Q: The target is the small ribosomal subunit protein bS6 from Blochmanniella floridana, with this sequence: MRYYEIVLIIHPDSDNQIDNLVNYYSEIIINSTGKIHRLENWGRRQLAYAIKNLNKAYYLLLNIEISKNILDILDNDFRFNEIILRYLIMRTKNIIVDPSAMVKKKDDNNQEGNNSTVCI

The binder is a nanobody that starts as: QVQLVESGGGLVQPGGSLRLSCAASGFTLSDYLAIWVRQAPGKGPEWIAYILLEYVSPRDDSTKGRFTISRDNAKNTLYLQMTSLKPEDTALYYCARSSFTSQSLDYRGPGTQVTVSS

Modelled complex:
Amino acid sequence: MRYYEIVLIIHPDSDNQIDNLVNYYSEIIINSTGKIHRLENWGRRQLAYAIKNLNKAYYLLLNIEISKNILDILDNDFRFNEIILRYLIMRTKNIIVDPSAMVKKKDDNNQEGNNSTVCI
Amino acid sequence: QVQLVESGGGLVQPGGSLRLSCAASGFTLSDYLAIWVRQAPGKGPEWIAYILLEYVSPRDDSTKGRFTISRDNAKNTLYLQMTSLKPEDTALYYCARSSFTSQSLDYRGPGTQVTVSS
Repeated sequence: MRYYEIVLIIHPDSDNQIDNLVNYYSEIIINSTGKIHRLENWGRRQLAYAIKNLNKAYYLLLNIEISKNILDILDNDFRFNEIILRYLIMRTKNIIVDPSAMVKKKDDNNQEGNNSTVCI
Repeated sequence: QVQLVESGGGLVQPGGSLRLSCAASGFTLSDYLAIWVRQAPGKGPEWIAYILLEYVSPRDDSTKGRFTISRDNAKNTLYLQMTSLKPEDTALYYCARSSFTSQSLDYRGPGTQVTVSS
């Protein structure tokens, strides 16, 4: 079992498919005895650089614990998923559970990416 | 012409600090995933930290929160602030940008050597 951080950059017109995409990959991970330690939907955001002539995309962040074999299955599946524009898989040495600073509002109506929760 | 040029490395005693700089030219650094990587002699490359949009990757436990990545968009420059340096931090440190496909880095700098020794 190894730890990974994954960023998915997803087609901006995929609002009604994000939950299904999350469920699909979550089932692959859980059914393979893996764990999901952090999952953040950063929402739809303006891209600083166009990807496939698109100016916006959804961002999904995952921190997972899986075997190398299951990572290879995910990598192949991501490559052929038509709504995934880009992805990054990075091996990490530790479990990461703390919410990121990206949990705050951005330039759409989604509350993902608003990090205003703690002020004590 | 796409270029990444690192600076700020050198010889430092254990417990010391260094700030590495990576000046980018020929592209806007904030448009890409920007990353610091190190490679110790006889070892493979090790991802230290990256910035994507305003997301700063979690700090690797091997650095125990001693390294902080940051980006100055006005200077088009990436930084790595290193503190409490240990001999095992001795490596060639380089910055890169990623195309997001697999774990590929499409451009990297020549690197700056960091040596932690008494």

Where does it sit?

A: It lies mainly across the target's strands, where hydrophobic V7, I9, L88 and M90 sit among charged residues such as E5, R38 and R86. Numbering is sequential along each chain, with no antibody scheme. All structures and binding changes here are computed predictions, not laboratory measurements.

Q: What does E54G do in the binder's CDR2?

A: Predicted affinity falls, so the starting design stays. E54 only grazes target M102, and the variant cannot be placed reliably. Glycine may loosen the loop, but the contacts don't establish a cause.

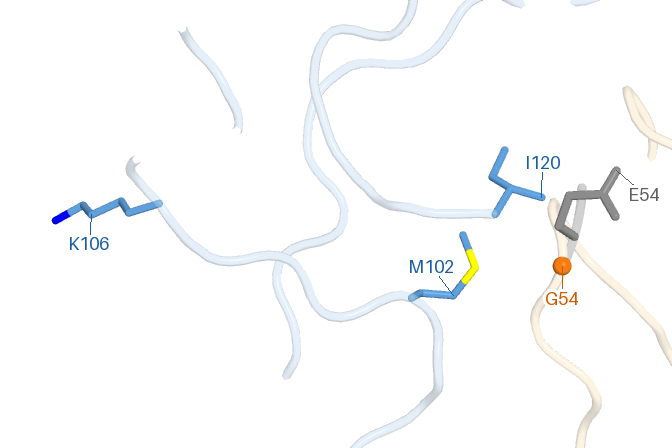
E54G beside target M102, K106 and I120, with the old side chain gray, the new residue orange and the target's residues blue. The close-ups each come from a single predicted structure, whose polar contacts are dashed; the discussion ignores those that don't recur across predictions.

Q: And Y55F next door?

A: The modelled interface deteriorates sharply. Y55 hydrogen-bonds to target E5 and R38 and rests against E5, W42, L61, S100 and M102. Phenylalanine lacks the hydroxyl, which may matter in this design, though no trustworthy pose emerges to check.

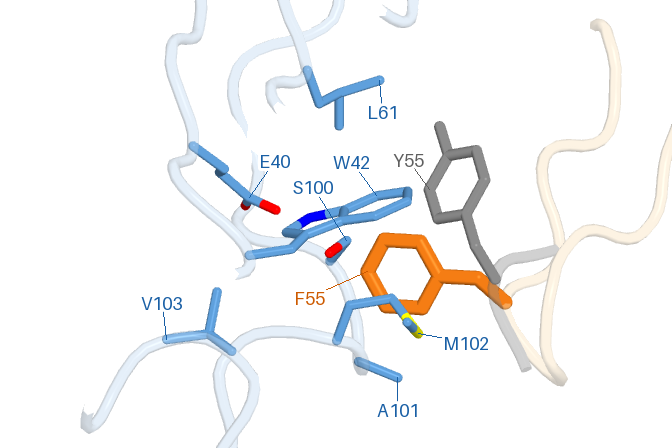
Y55F laid onto the earlier design's pose, near target W42, L61, S100 and M102.

Q: How about Y55T?

A: It is predicted to bind far worse, again with an uncertain pose. Threonine has a hydroxyl, but is probably too short to reach target E5 and R38 or fill the ring's space.

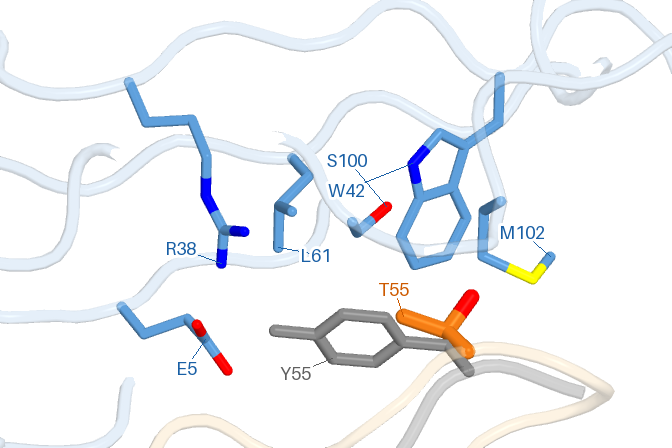
Y55T laid onto the earlier design's pose, near target E5, R38 and W42.

Q: What happens with T101D in CDR3?

A: Predicted affinity rises, making this the best design so far. Threonine has no lasting contact, whereas aspartate forms a salt bridge with target R86. Pairing that positive charge likely explains the gain, and D101 carries forward.

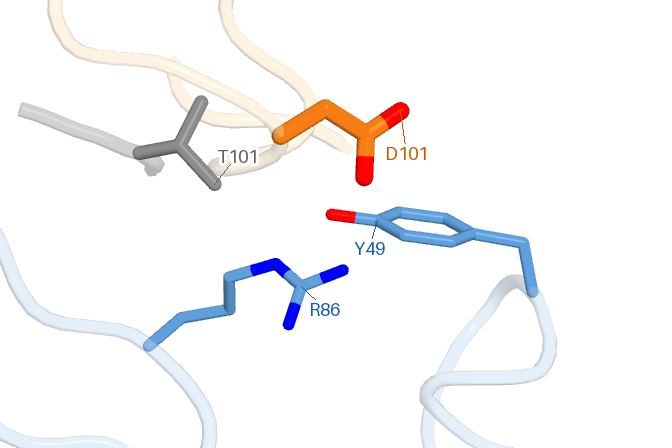
T101D beside target Y49 and R86, with the old binder laid onto the new pose.

Q: What does adding S98F do?

A: The modelled interface improves greatly, and the edit is kept. Serine has no consistent partner, while phenylalanine lies against target L88, a good hydrophobic match. Binder F100 and D101 gain backbone hydrogen bonds to target Y49 and R86 respectively, and D101 meets target I51, suggesting that the whole loop is better seated.

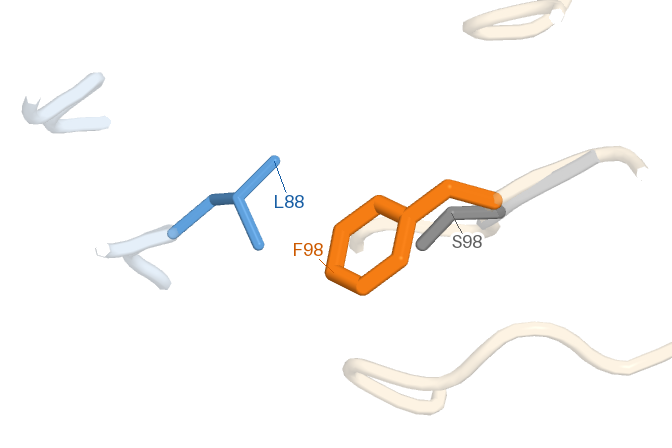
S98F beside target L88.

Q: And S99D in the same loop?

A: Predicted affinity falls steeply against the best design so far. Serine brushes target Y49, but aspartate holds no contact. The binder shifts, gaining packing on target Y87 and L88 while its CDR1 loses target A48 and Y49. An unpaired charge may be hard to accommodate here.

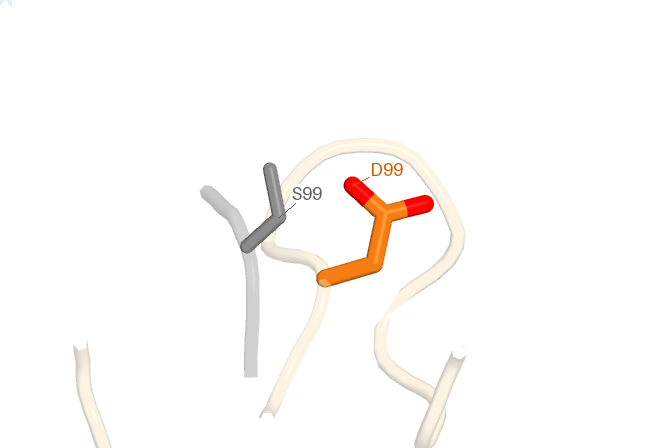
S99D with the old binder laid onto the new pose and no target residue close enough to draw.

Q: How does S102Y fare?

A: It is predicted to bind much worse. Neither residue steadily touches the target. Binder F100 gains target Y87, while binder D61 and D101 lose their packing on target N94 and I51. These indirect changes don't clearly explain so large a drop.

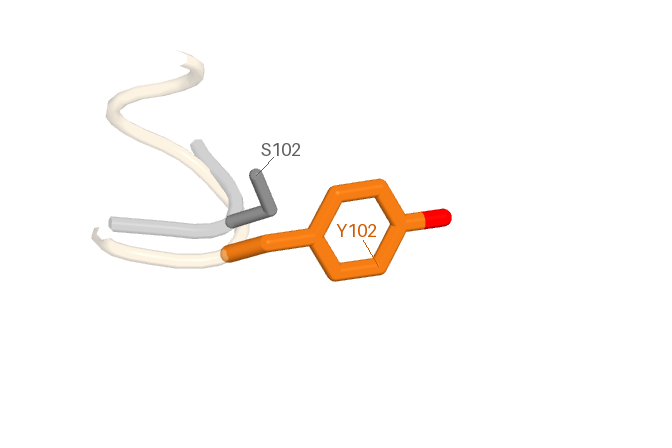
S102Y, with no target residue close enough to draw.

Q: What about Q103K?

A: The modelled interface deteriorates badly. Glutamine leans on target R86 and hydrogen-bonds to the backbone of target Y87. Lysine still engages Y87, but binder F100 loses its backbone hydrogen bonds to target Y49 and R86. A positive charge near that arginine may unsettle the loop.

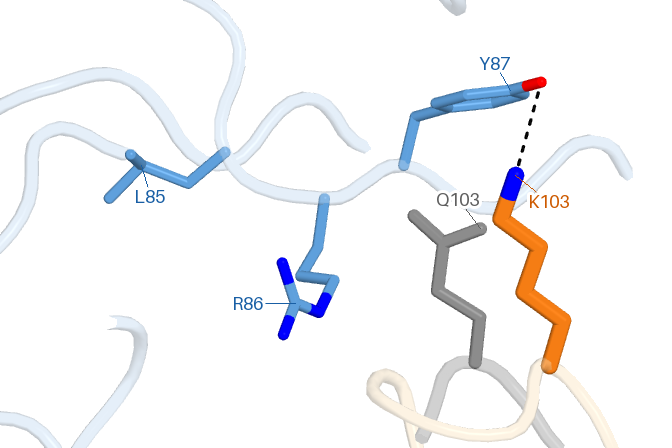
Q103K beside target L85, R86 and Y87.

Q: What comes of F100V?

A: A large fall in predicted affinity. Phenylalanine contacts target V7, I9, R86 and L88. Valine keeps the backbone hydrogen bonds but trades V7 and L88 for target Y49 and I51. It seems too small to span the hydrophobic patch on the strands.

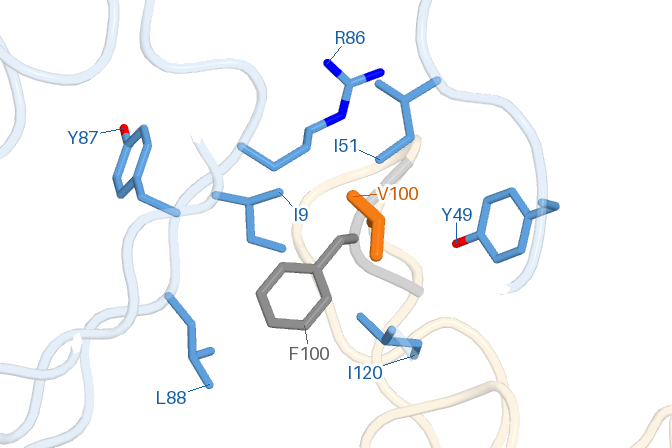
F100V among target I9, Y49, I51, R86 and L88.

Q: Back in CDR2, what does Y55N do?

A: This variant is predicted to bind far worse. Asparagine loses tyrosine's hydrogen bonds and packing, merely skimming target V118 as the binder moves. A small polar group apparently cannot stand in for the ring.

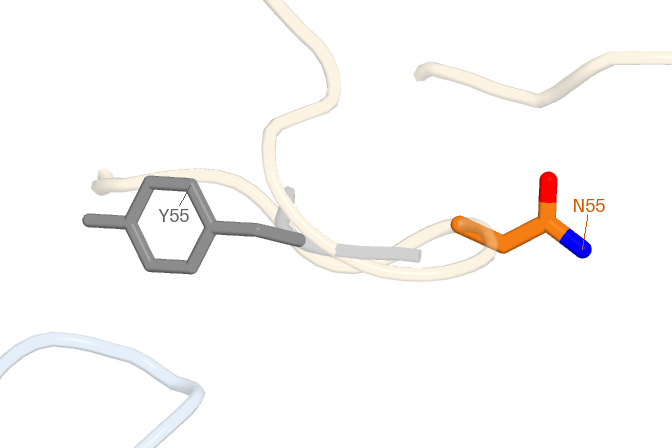
Y55N with the old binder laid onto the new pose and no target residue close enough to draw.

Q: And Y55R?

A: Predicted affinity again falls sharply. In a shifted pose, arginine reaches target W42 and M102 and hydrogen-bonds to target S100, but the bonds to E5 and R38 are gone. Its charge also lands near target R45, probably causing repulsion.

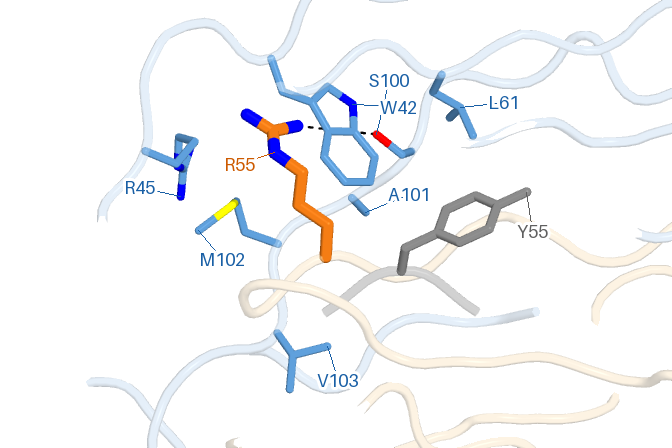
Y55R among target W42, R45, S100 and M102.

Q: How does the F100I trial go?

A: The modelled interface deteriorates greatly. Isoleucine retains target I9, R86 and the backbone hydrogen bonds but, like valine, misses target V7 and L88. Hydrophobicity alone seems insufficient without the ring's reach.

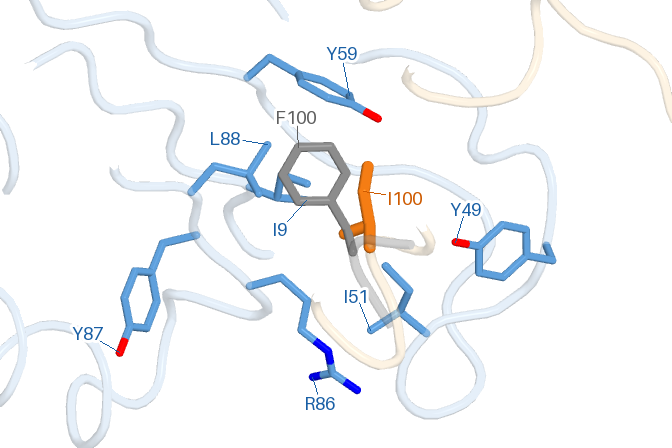
F100I among target I9, Y49, R86 and L88.

Q: What about P58F in CDR2?

A: It is predicted to bind better, and joins T101D and S98F in the best design so far. Proline rests on target I96, whereas phenylalanine only brushes target T92 and I96. The binder shifts: its L33 and Y50 meet target L88 and its S57 hydrogen-bonds to target E5, although CDR1 loses target A48 and Y49. The benefit may come from repositioning more than from the new ring's contacts.

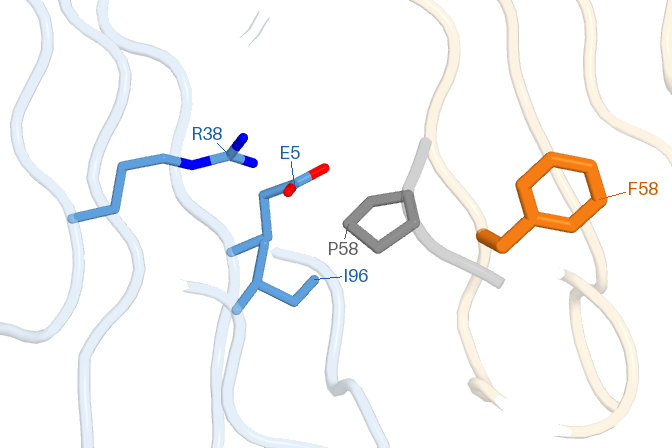
P58F near target E5, R38 and I96.

Q: On that design, what does Y55W do?

A: Predicted affinity falls. Tryptophan keeps tyrosine's packing partners but not its hydrogen bonds to target E5 and R38, and binder D60 loses a salt bridge with target K93. The larger ring may fit less comfortably.

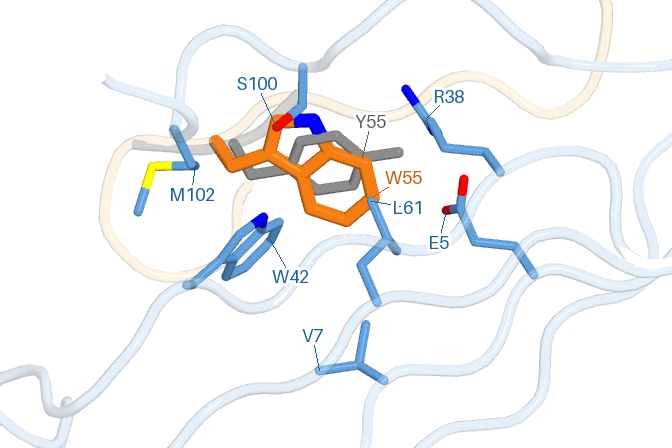
Y55W among target E5, R38, W42, L61 and M102.

Q: And R59Y, further along CDR2?

A: The modelled interface deteriorates severely. Arginine lies against target K93 despite their like charges, and the two backbones share a hydrogen bond. Tyrosine keeps that bond, removes the charge and contacts target R91, T92 and K93, so the contacts don't explain the loss.

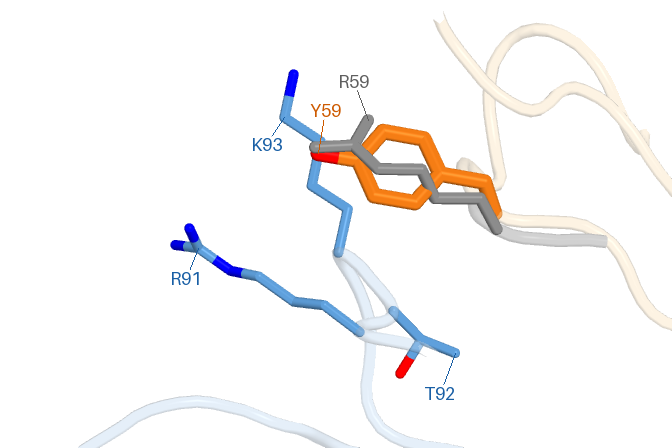
R59Y beside target R91, T92 and K93.

Q: What does Y55F do in the current background?

A: Predicted affinity is about unchanged, and tyrosine stays. Phenylalanine keeps the same packing without the hydrogen bonds to target E5 and R38. This edit is very costly in the starting design, so perhaps better support elsewhere makes the hydroxyl dispensable.

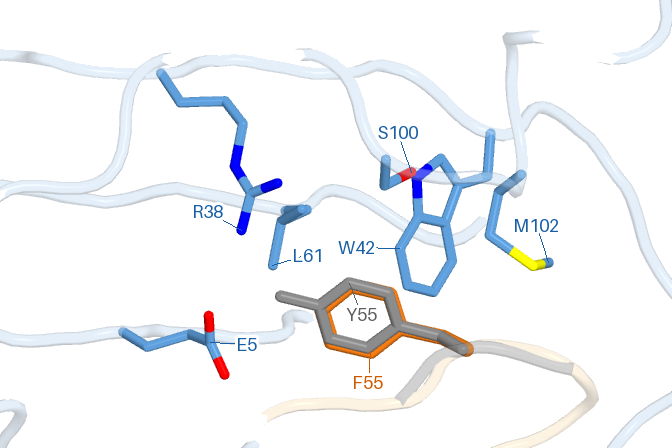
Y55F among target E5, R38, W42, L61 and M102.

Q: How about S30R in CDR1?

A: It is predicted to bind worse. Serine lightly touches target A48, while arginine finds no stable partner. So small a change in contacts leaves the cause unclear.

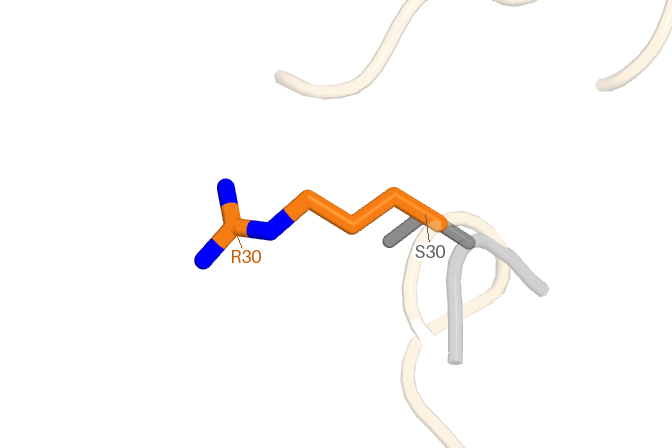
S30R, with no target residue close enough to draw.

Q: What happens with R59W?

A: Predicted affinity falls a long way. Tryptophan keeps arginine's backbone bond with target K93, lies against target M90 and T92, and hydrogen-bonds to the backbone of R91. As with tyrosine, plausible contacts leave the loss unexplained, though bulky rings may suit this position poorly.

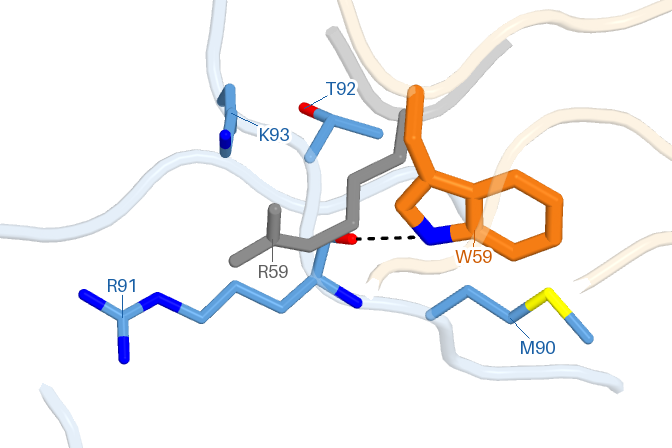
R59W beside target M90, R91, T92 and K93.

Q: Which design is best overall?

A: The one combining P58F, S98F and T101D. It is predicted to bind far better than the start, with a confidently modelled interface. Its sequence is: QVQLVESGGGLVQPGGSLRLSCAASGFTLSDYLAIWVRQAPGKGPEWIAYILLEYVSFRDDSTKGRFTISRDNAKNTLYLQMTSLKPEDTALYYCARFSFDSQSLDYRGPGTQVTVSS

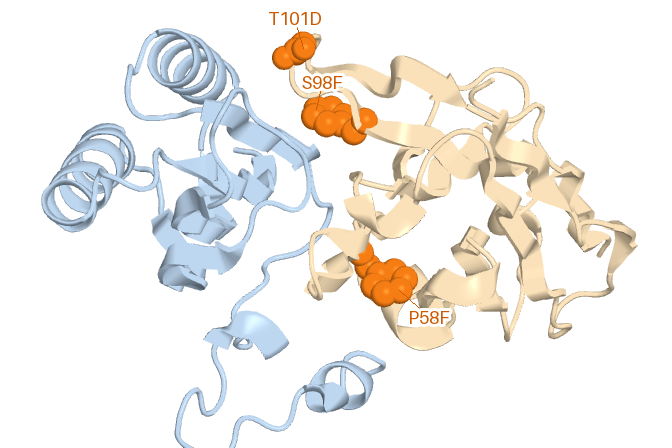
The whole final complex, with the target pale blue, the binder pale orange and the side chains that differ from the start as orange spheres.

Q: So what does this target want from a binder?

A: The predictions favor aromatic rings on its strands, supported by polar partners. In CDR3, that means F98 against target L88, F100 over target I9, and Q103 bonding to the backbone of target Y87. Aspartate is favored at binder position 101, although its salt bridge with target R86 is not a steady feature of the final model.

In CDR2, they favor a tyrosine-sized ring at 55 against target W42, L61 and M102, with phenylalanine matching tyrosine only in the improved background. F58 seems to help indirectly, in a pose where binder Y50 and S57 hydrogen-bond to target E5. Binder R59 and D60 meet target K93, and framework W47 covers target M90.

The predictions argue against small, charged or oversized replacements at binder position 55, branched aliphatic side chains at 100, and large rings at 59 or 102. They also disfavor glycine at 54, a negative charge at 99, and positive charges at 30 or 103.